Side-Chain Swaps in a Nanobody against the Bacterial UPF0235 Protein GGD90_000738

The target was the bacterial UPF0235 protein GGD90_000738, and the binder was a nanobody; residues are numbered sequentially along each chain.

Target sequence: MAEWLDAVAGGCLLTLHIQPGAKKSEVVGVHGDALKIRLAAPPVDGRANEALIAFLATRLGLPKSALTLKSGQSSRRKRIEVSGAPADAESRLLGG
Starting nanobody, the first reference: QVQLQESGGGLVQAGGSLRLSCAKSGRTASSYDTGWFRQAPGKEREFVAAIMRSDGSTNYADSVKGRFTILRDKGMNTAYLQMNSLEPEDTAVYYCAAYRLIKNPEGNEEFWGQGTQVTVSS

Modelled complex:
Amino acid sequence: MAEWLDAVAGGCLLTLHIQPGAKKSEVVGVHGDALKIRLAAPPVDGRANEALIAFLATRLGLPKSALTLKSGQSSRRKRIEVSGAPADAESRLLGG
Amino acid sequence: QVQLQESGGGLVQAGGSLRLSCAKSGRTASSYDTGWFRQAPGKEREFVAAIMRSDGSTNYADSVKGRFTILRDKGMNTAYLQMNSLEPEDTAVYYCAAYRLIKNPEGNEEFWGQGTQVTVSS
């Protein structure tokens, strides 16, 4: 189990390191105990958080409502709970 | 717009089976992914299962893996949730969702049905 992905009741909790202001949204790779993601979103909290949730939802094949920002609203380090994360969530996020 | 109608809920004994249906209607109903969620009294709504329009790949919550199967018909206007080995903990209102995930995050769409009650007695 990756350090950035923790099992919780009914899903998983993702620990992320976010770099907004990119030209394209993409998973960069492991960054310490987090998964680093570049986002094609302005470096403003609300816009970056919305873009992050949409990006992850697309990669995991879930509606946005299945994802909840649990911490890091104003921080580059964010934690997102995924309700009903697929068994292959790690590979979907890393391999895509 | 997409409209969703769930059916197939009811009362069943533990160990039993039910099959829920989600009929999607609207001009573009077949272009959406389909998911099932459930909400028990006093709990937050939780994800159950999803099937992707593009390739039919499926995804399940850990609590239902091996017991529930999401299916769709050939026309992709109806999705089903086959629920086997039901337990009292599966008691909830089950909601169907249709969603579309696109590159522009503001363009993502979600539509929900009214829900159908599933009650599993011990």
């Amino acid at each position: 189990m990756a350090e950035w992905l923790d099992a919780v009741a009914g899903g998983c909790l993702l620990t992320l390191h976010i770099q907004p202001g990119a030209k394209k949204s993409e998973v960069v790779g492991v960054h310490g105990d987090a998964l680093k993601i570049r986002l094609a979103a302005p470096p403003v909290d609300g816009r970056a958080n919305e873009a992050l949730i949409a990006f992850l939802a697309t990669r995991l094949g879930l509606p946005k409502s299945a994802l909840t920002l649990k911490s890091g609203q104003s921080s580059r380090r964010k934690r997102i709970e995924v309700s009903g994360a697929p068994a292959d969530a790690e590979s979907r996020l890393l391999g895509g | 717009q997409v409209q969703l109608q769930e059916s197939g809920g009811g009362l069943v004994q533990a160990g039993g089976s039910l099959r829920l249906s989600c009929a999607k209607s609207g001009r573009t109903a077949s272009s959406y992914d389909t998911g099932w969620f459930r909400q028990a009294p006093g709990k937050e709504r939780e994800f159950v299962a999803a099937i992707m329009r593009s390739d039919g790949s499926t995804n399940y919550a850990d609590s239902v893996k091996g017991r529930f199967t999401i299916l769709r018909d050939k026309g992709m206007n109806t999705a089903y949730l086959q629920m086997n080995s039901l337990e009292p903990e599966d008691t909830a209102v089950y909601y169907c969702a249709a969603y579309r995930l696109i590159k522009n995050p503001e363009g993502n769409e979600e539509f929900w049905g009214q829900g159908t009650q599933v009650t599993v007695s011990s």

Every structure and every effect on binding described here was computed by a structure prediction model, from its scoring of the interface, and none was measured.

1. The first variant carried I102Y/N108S, both in CDR3 of the nanobody. In the reference, I102 only grazed the target's T58, while N108 lay against the target's K64. The predicted verdict on I102Y/N108S was reduced binding, and the reference stayed as it was. The model did not settle on a reliable placement for the variant, so no new contacts can be read. Serine is shorter than asparagine and may have reached K64 less well, but the two swaps were made together and their effects cannot be separated.

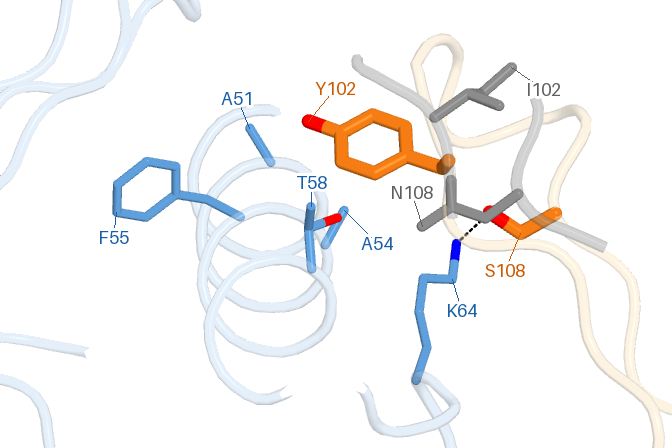
Close-up of I102Y/N108S, with the old side chains in gray, the new ones in orange and the target's A51, A54, F55, T58 and K64 in blue. The close-ups each come from a single predicted structure, whose polar contacts are dashed; the text goes by what most predictions agree on, which may be fewer bonds.

2. The next variant combined P105A/N108L, again in CDR3. P105 rested against the target's A54, and N108 against K64. Predicted binding to the target after P105A/N108L was reduced, tentatively, and neither swap was kept. The modelled placement was again too uncertain to yield contacts. Alanine offers less nonpolar surface than proline, and leucine gives up the polar group of asparagine beside a charged lysine; either change, or both, could have contributed.

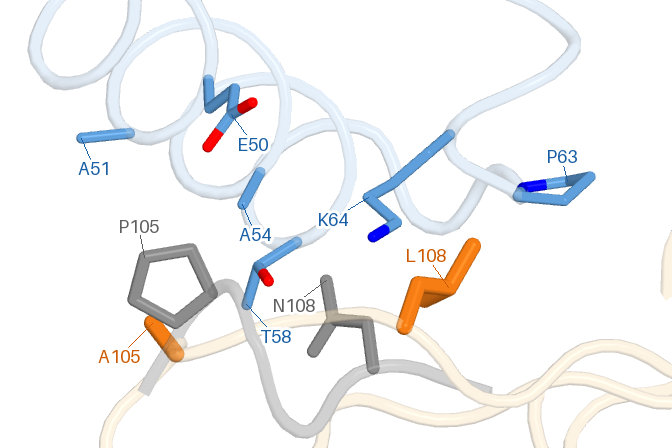
Close-up of P105A/N108L, laid onto the pose of the earlier design, with the target's E50, A51, A54, T58, P63 and K64.

3. M52R changed a CDR2 residue. M52 sat against the target's G61 through nonpolar contact alone. Given M52R, the variant was expected to surpass the reference in binding the target, and R52 was carried forward. In the model, R52 kept the contact with G61 and added a side-chain hydrogen bond to that residue's backbone. This extra polar contact probably outweighed the cost of bringing the arginine near the target's R92, which carries the same charge.

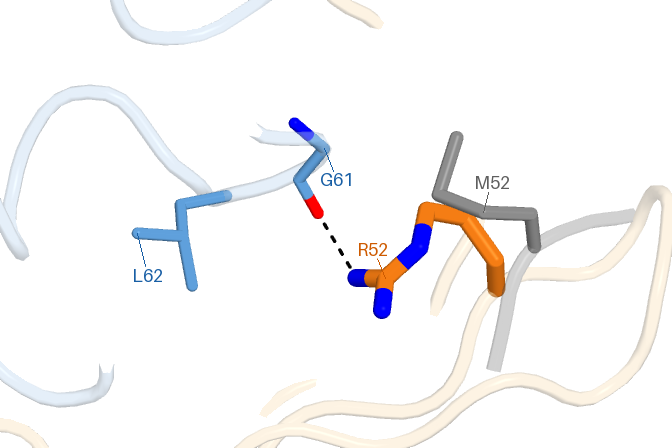
Close-up of M52R, with the target's G61 and L62.

4. I102S/G107D placed two swaps in CDR3. Neither I102 nor G107 held a lasting contact with the target in the reference. The predicted verdict on I102S/G107D was strongly reduced binding, and both were dropped. No dependable pose emerged, and the earlier contacts do not explain so large a loss. Aspartate does bring a negative charge and a side chain where glycine had neither, but the pair leaves the responsibility open.

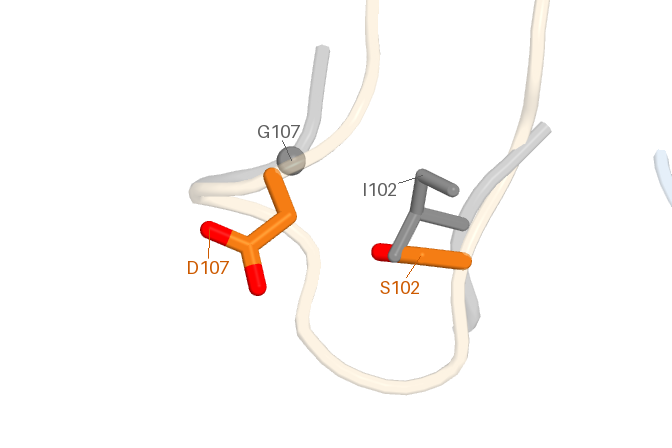
Close-up of I102S/G107D, where no target residue is close enough to be drawn.

5. K103L altered another CDR3 residue, one with no lasting contact to the target in the reference. Predicted binding to the target after K103L was greatly reduced, and K103 was retained. With no trustworthy placement of L103, the contacts offer no direct explanation. The swap removed a positive charge, which may have mattered.

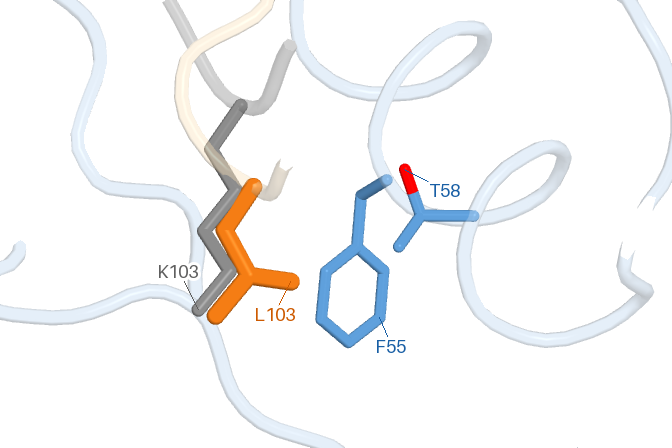
Close-up of K103L, with the target's F55 and T58.

6. E106D shortened an acidic side chain in CDR3 without changing its charge. E106 came only marginally close to the target's R47. Given E106D, the variant was expected to fall far short of the reference in binding the target, and E106 was kept. The model gave no reliable pose for D106. A shorter acid would reach less well towards the oppositely charged R47, although so slight a contact hardly accounts for the size of the loss.

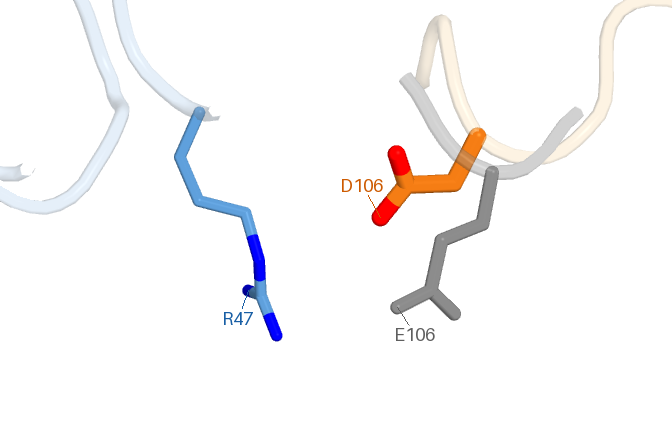
Close-up of E106D, laid onto the pose of the earlier design, with the target's R47.

7. R52S returned to CDR2, at the arginine introduced earlier. R52 touched the target's G61 and hydrogen-bonded to its backbone, with the target's R92 nearby. The predicted verdict on R52S was strongly reduced binding, and R52 remained in the reference. No new contacts could be assigned with confidence. Serine is polar but much shorter, so it probably could not replace arginine's reach to G61.

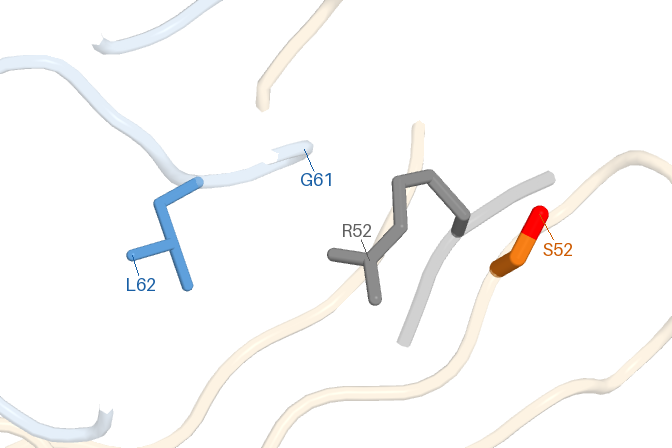
Close-up of R52S, with the target's G61 and L62.

8. L101V trimmed a nonpolar side chain in CDR3. L101 was set against the target's A57, T58 and L62. Predicted binding to the target after L101V was greatly reduced, and L101 was kept. The pose of the variant was not dependable. Valine is smaller than leucine and presumably filled this largely nonpolar patch less completely.

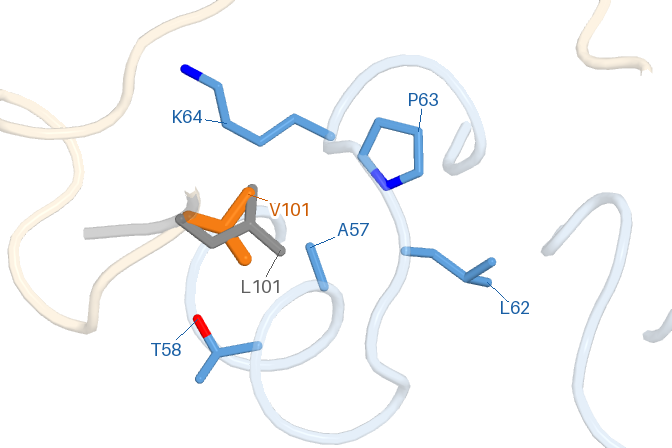
Close-up of L101V, with the target's A57, T58, L62, P63 and K64.

9. R53W/I102S joined a CDR2 swap to one in CDR3. Neither R53 nor I102 had a lasting contact with the target. Given R53W/I102S, the variant was expected to surpass the reference in binding the target, and both swaps were carried forward. W53 still made no lasting contact, but the backbone of S102 now hydrogen-bonded to the target's T58. Other contacts weakened: R52 no longer lay firmly against G61, and Y99 lost its side-chain hydrogen bond to the G61 backbone. The new bond at T58 may have helped, although the gain belongs to the pair. It also shows that S102 was tolerated, at least beside W53.

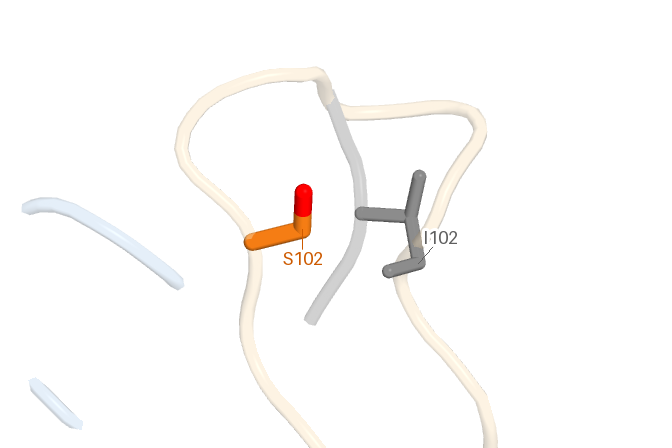
Close-up of I102S from the R53W/I102S variant, where no target residue is close enough to be drawn.

10. K103L/G107D paired two CDR3 swaps, each seen before in another setting. In the new reference K103 skimmed the target's T58, and G107 touched nothing steadily. The predicted verdict on K103L/G107D was strongly reduced binding, and the reference was unchanged. No contacts could be read from the uncertain pose. One swap removed a positive charge and the other added a negative one, and this variant cannot tell them apart.

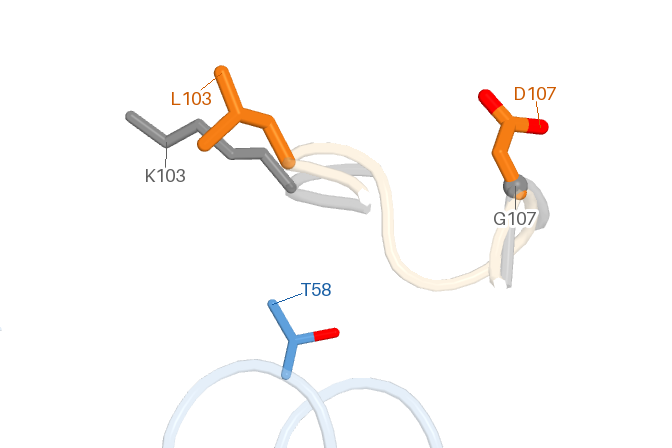
Close-up of K103L/G107D, with the target's T58.

11. K103L was then made alone in the same reference, where K103 had its slight contact with the target's T58. Predicted binding to the target after K103L was greatly reduced, and K103 stayed. The placement was once more unreliable. The swap was therefore enough by itself for a large predicted loss, which again points to the missing positive charge.

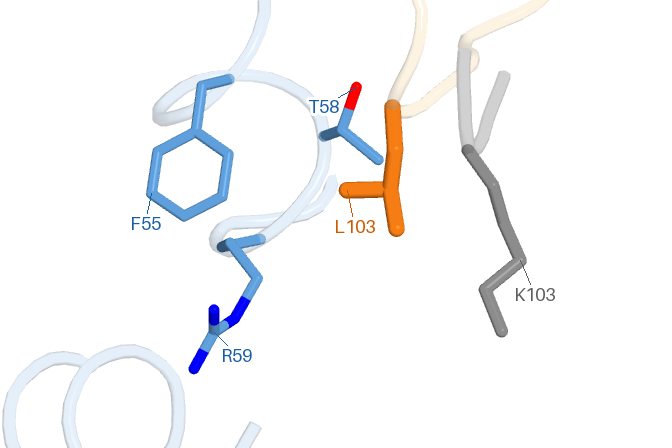
Close-up of K103L, with the target's F55, T58 and R59.

12. R52W/Y99F changed CDR2 and CDR3 together. R52 now made only a faint contact with the target's G61, while Y99 lay against the target's L62 and P63. Given R52W/Y99F, the variant was expected to fall far short of the reference in binding the target, and both original residues were kept. No credible new contacts were available. Tryptophan lacks arginine's charge and phenylalanine lacks tyrosine's hydroxyl group, so polar character was lost at both positions, but the shares cannot be divided.

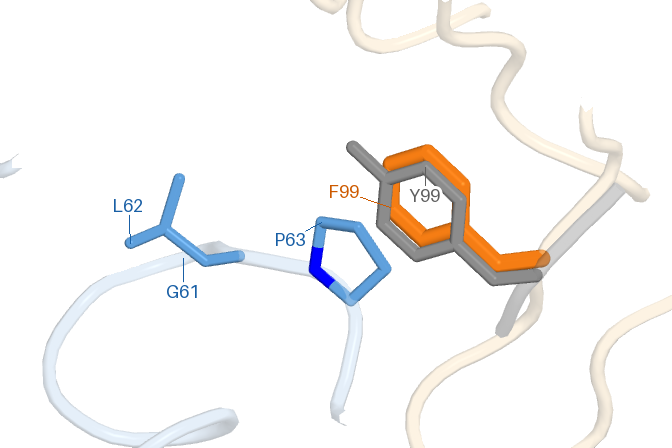
Close-up of Y99F from the R52W/Y99F variant, with the target's G61, L62 and P63.

13. L101F put an aromatic ring in CDR3, where L101 adjoined the target's T58, G61 and L62. The predicted verdict on L101F was strongly reduced binding, and L101 was retained. Here the pose could be read, and F101 met the same three target residues. The framework shifted instead: F47 gained L62 but lost P63 and A66, F37 exchanged S65 for A66, and E44 came near the target's E81, which has the same charge. The bulkier ring may have disturbed its surroundings, though these changes only partly explain the large loss.

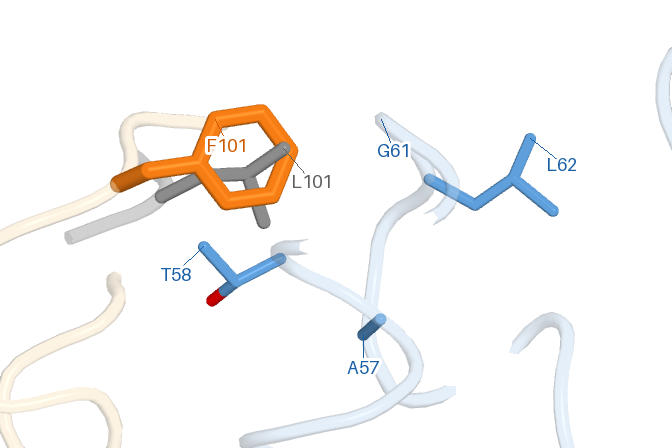
Close-up of L101F, with the target's A57, T58, G61 and L62.

14. P105L exchanged one nonpolar CDR3 residue for another. P105 rested against the target's A54. Predicted binding to the target after P105L was unchanged, tentatively, and P105 was kept. L105 met the target's F55 instead, while N108 gained contact with A54 and a backbone hydrogen bond to K64. Both side chains are nonpolar, which probably explains why one could stand in for the other.

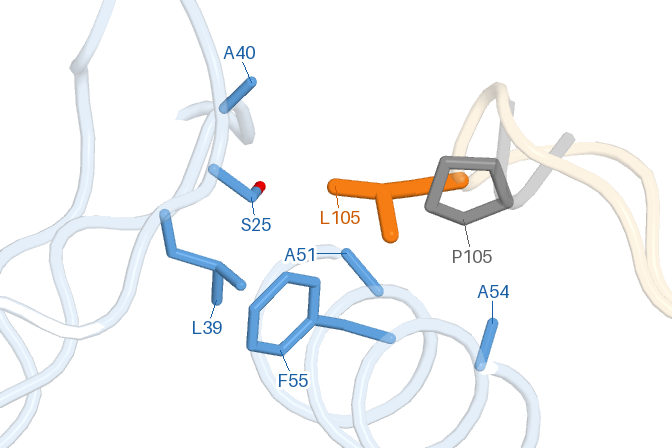
Close-up of P105L, with the target's S25, L39, A40, A51, A54 and F55.

15. D33N neutralized an acidic residue in CDR1 that had no lasting contact with the target. Given D33N, the variant was expected to surpass the reference in binding the target, and N33 was carried forward. N33 itself still touched nothing steadily. Elsewhere, F47 regained L62, R52 again lay against G61, and the Y99 side chain recovered its hydrogen bond to the G61 backbone, while L101 lost L62. The effect of removing the negative charge therefore seems indirect, and the contacts do not show how it arose.

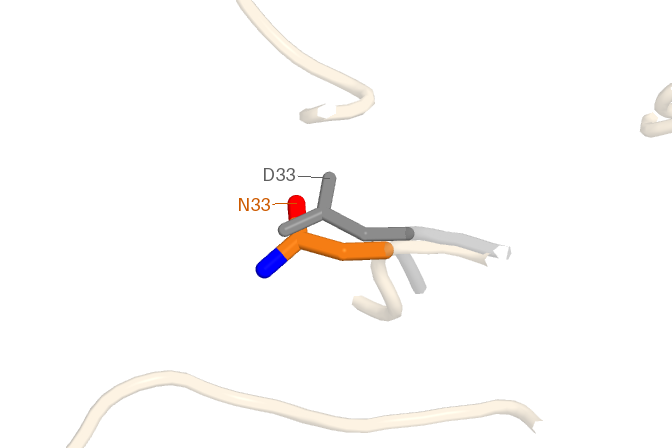
Close-up of D33N, where no target residue is close enough to be drawn.

16. K103R kept the positive charge at this CDR3 position. K103 now lay along the target's F55. The predicted verdict on K103R was unchanged binding, and K103 remained. R103 kept F55 and added a side-chain hydrogen bond to the backbone of the target's S25, but it also approached the target's R59, another positive charge. The gain and the cost may have cancelled.

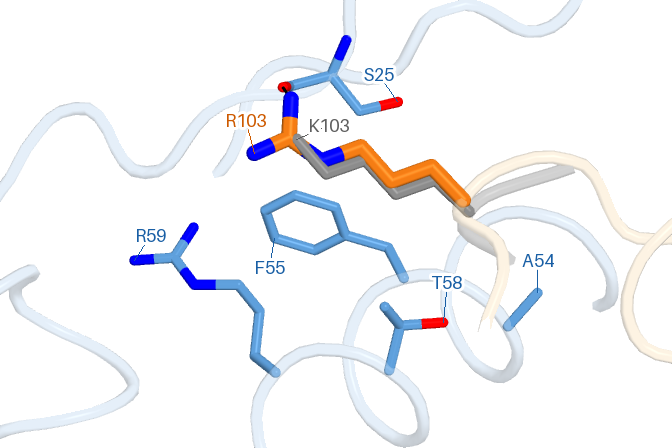
Close-up of K103R, with the target's S25, A54, F55, T58 and R59.

17. S102T made a small change in CDR3, where the backbone of S102 hydrogen-bonded to the target's T58. Predicted binding to the target after S102T was unchanged, tentatively, and S102 was kept. T102 held the same backbone bond, which does not depend directly on the side chain. P105 lost its contact with E50, and E110 lost its packing against S65, without a clear predicted penalty.

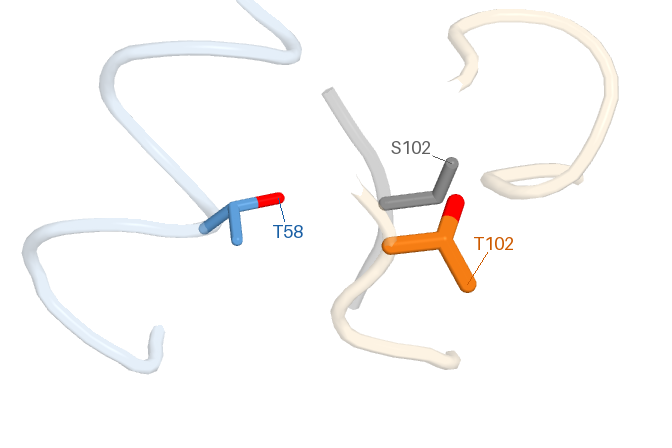
Close-up of S102T, with the target's T58.

The overall best was thus the variant carrying D33N/M52R/R53W/I102S, predicted to bind far better than the starting nanobody.

Final sequence: QVQLQESGGGLVQAGGSLRLSCAKSGRTASSYNTGWFRQAPGKEREFVAAIRWSDGSTNYADSVKGRFTILRDKGMNTAYLQMNSLEPEDTAVYYCAAYRLSKNPEGNEEFWGQGTQVTVSS

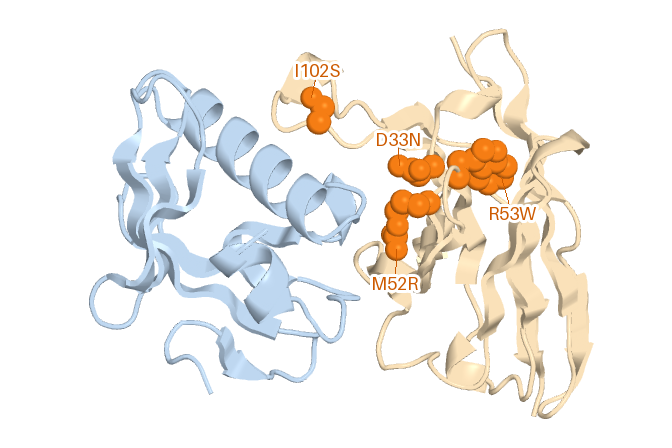
The whole final complex, with the target in pale blue, the binder in pale orange and the side chains that differ from the start as orange spheres.

Taken together, the predictions favor a binder that fits closely around the target's G61, L62 and P63 and reaches out to T58, A54 and K64. Position 101 needs leucine: both the smaller valine and the bulkier phenylalanine were predicted to cost a great deal. Position 52 favors arginine, long enough to meet G61 and hydrogen-bond to its backbone; methionine ranked lower and serine far lower. Position 103 favors a positive charge, since arginine matched lysine while leucine failed on its own in two references.

Position 105 accepts proline or leucine, both nonpolar, and position 102 accepts serine or threonine, with the backbone bond to T58 intact. Position 106 favors glutamate over the shorter aspartate, and position 33 favors asparagine over aspartate, though neither preference is well explained by contacts.

Other lessons are less certain. W53 was tested only with S102, and Y99F only with R52W, although Y99 both lies against L62 and P63 and hydrogen-bonds to G61 in the final model. N108 lost ground as serine and as leucine, but always beside another swap, and G107D also failed only in pairs. Keeping N108 and G107 is the cautious choice. F37, F47, N59, E110 and W112 were never varied. In the final model the two phenylalanines supply nonpolar surface around P63, N59 hydrogen-bonds to the backbone of G84, E110 hydrogen-bonds to K64 and S65, and W112 lies against S65, so they too are best left alone until tested.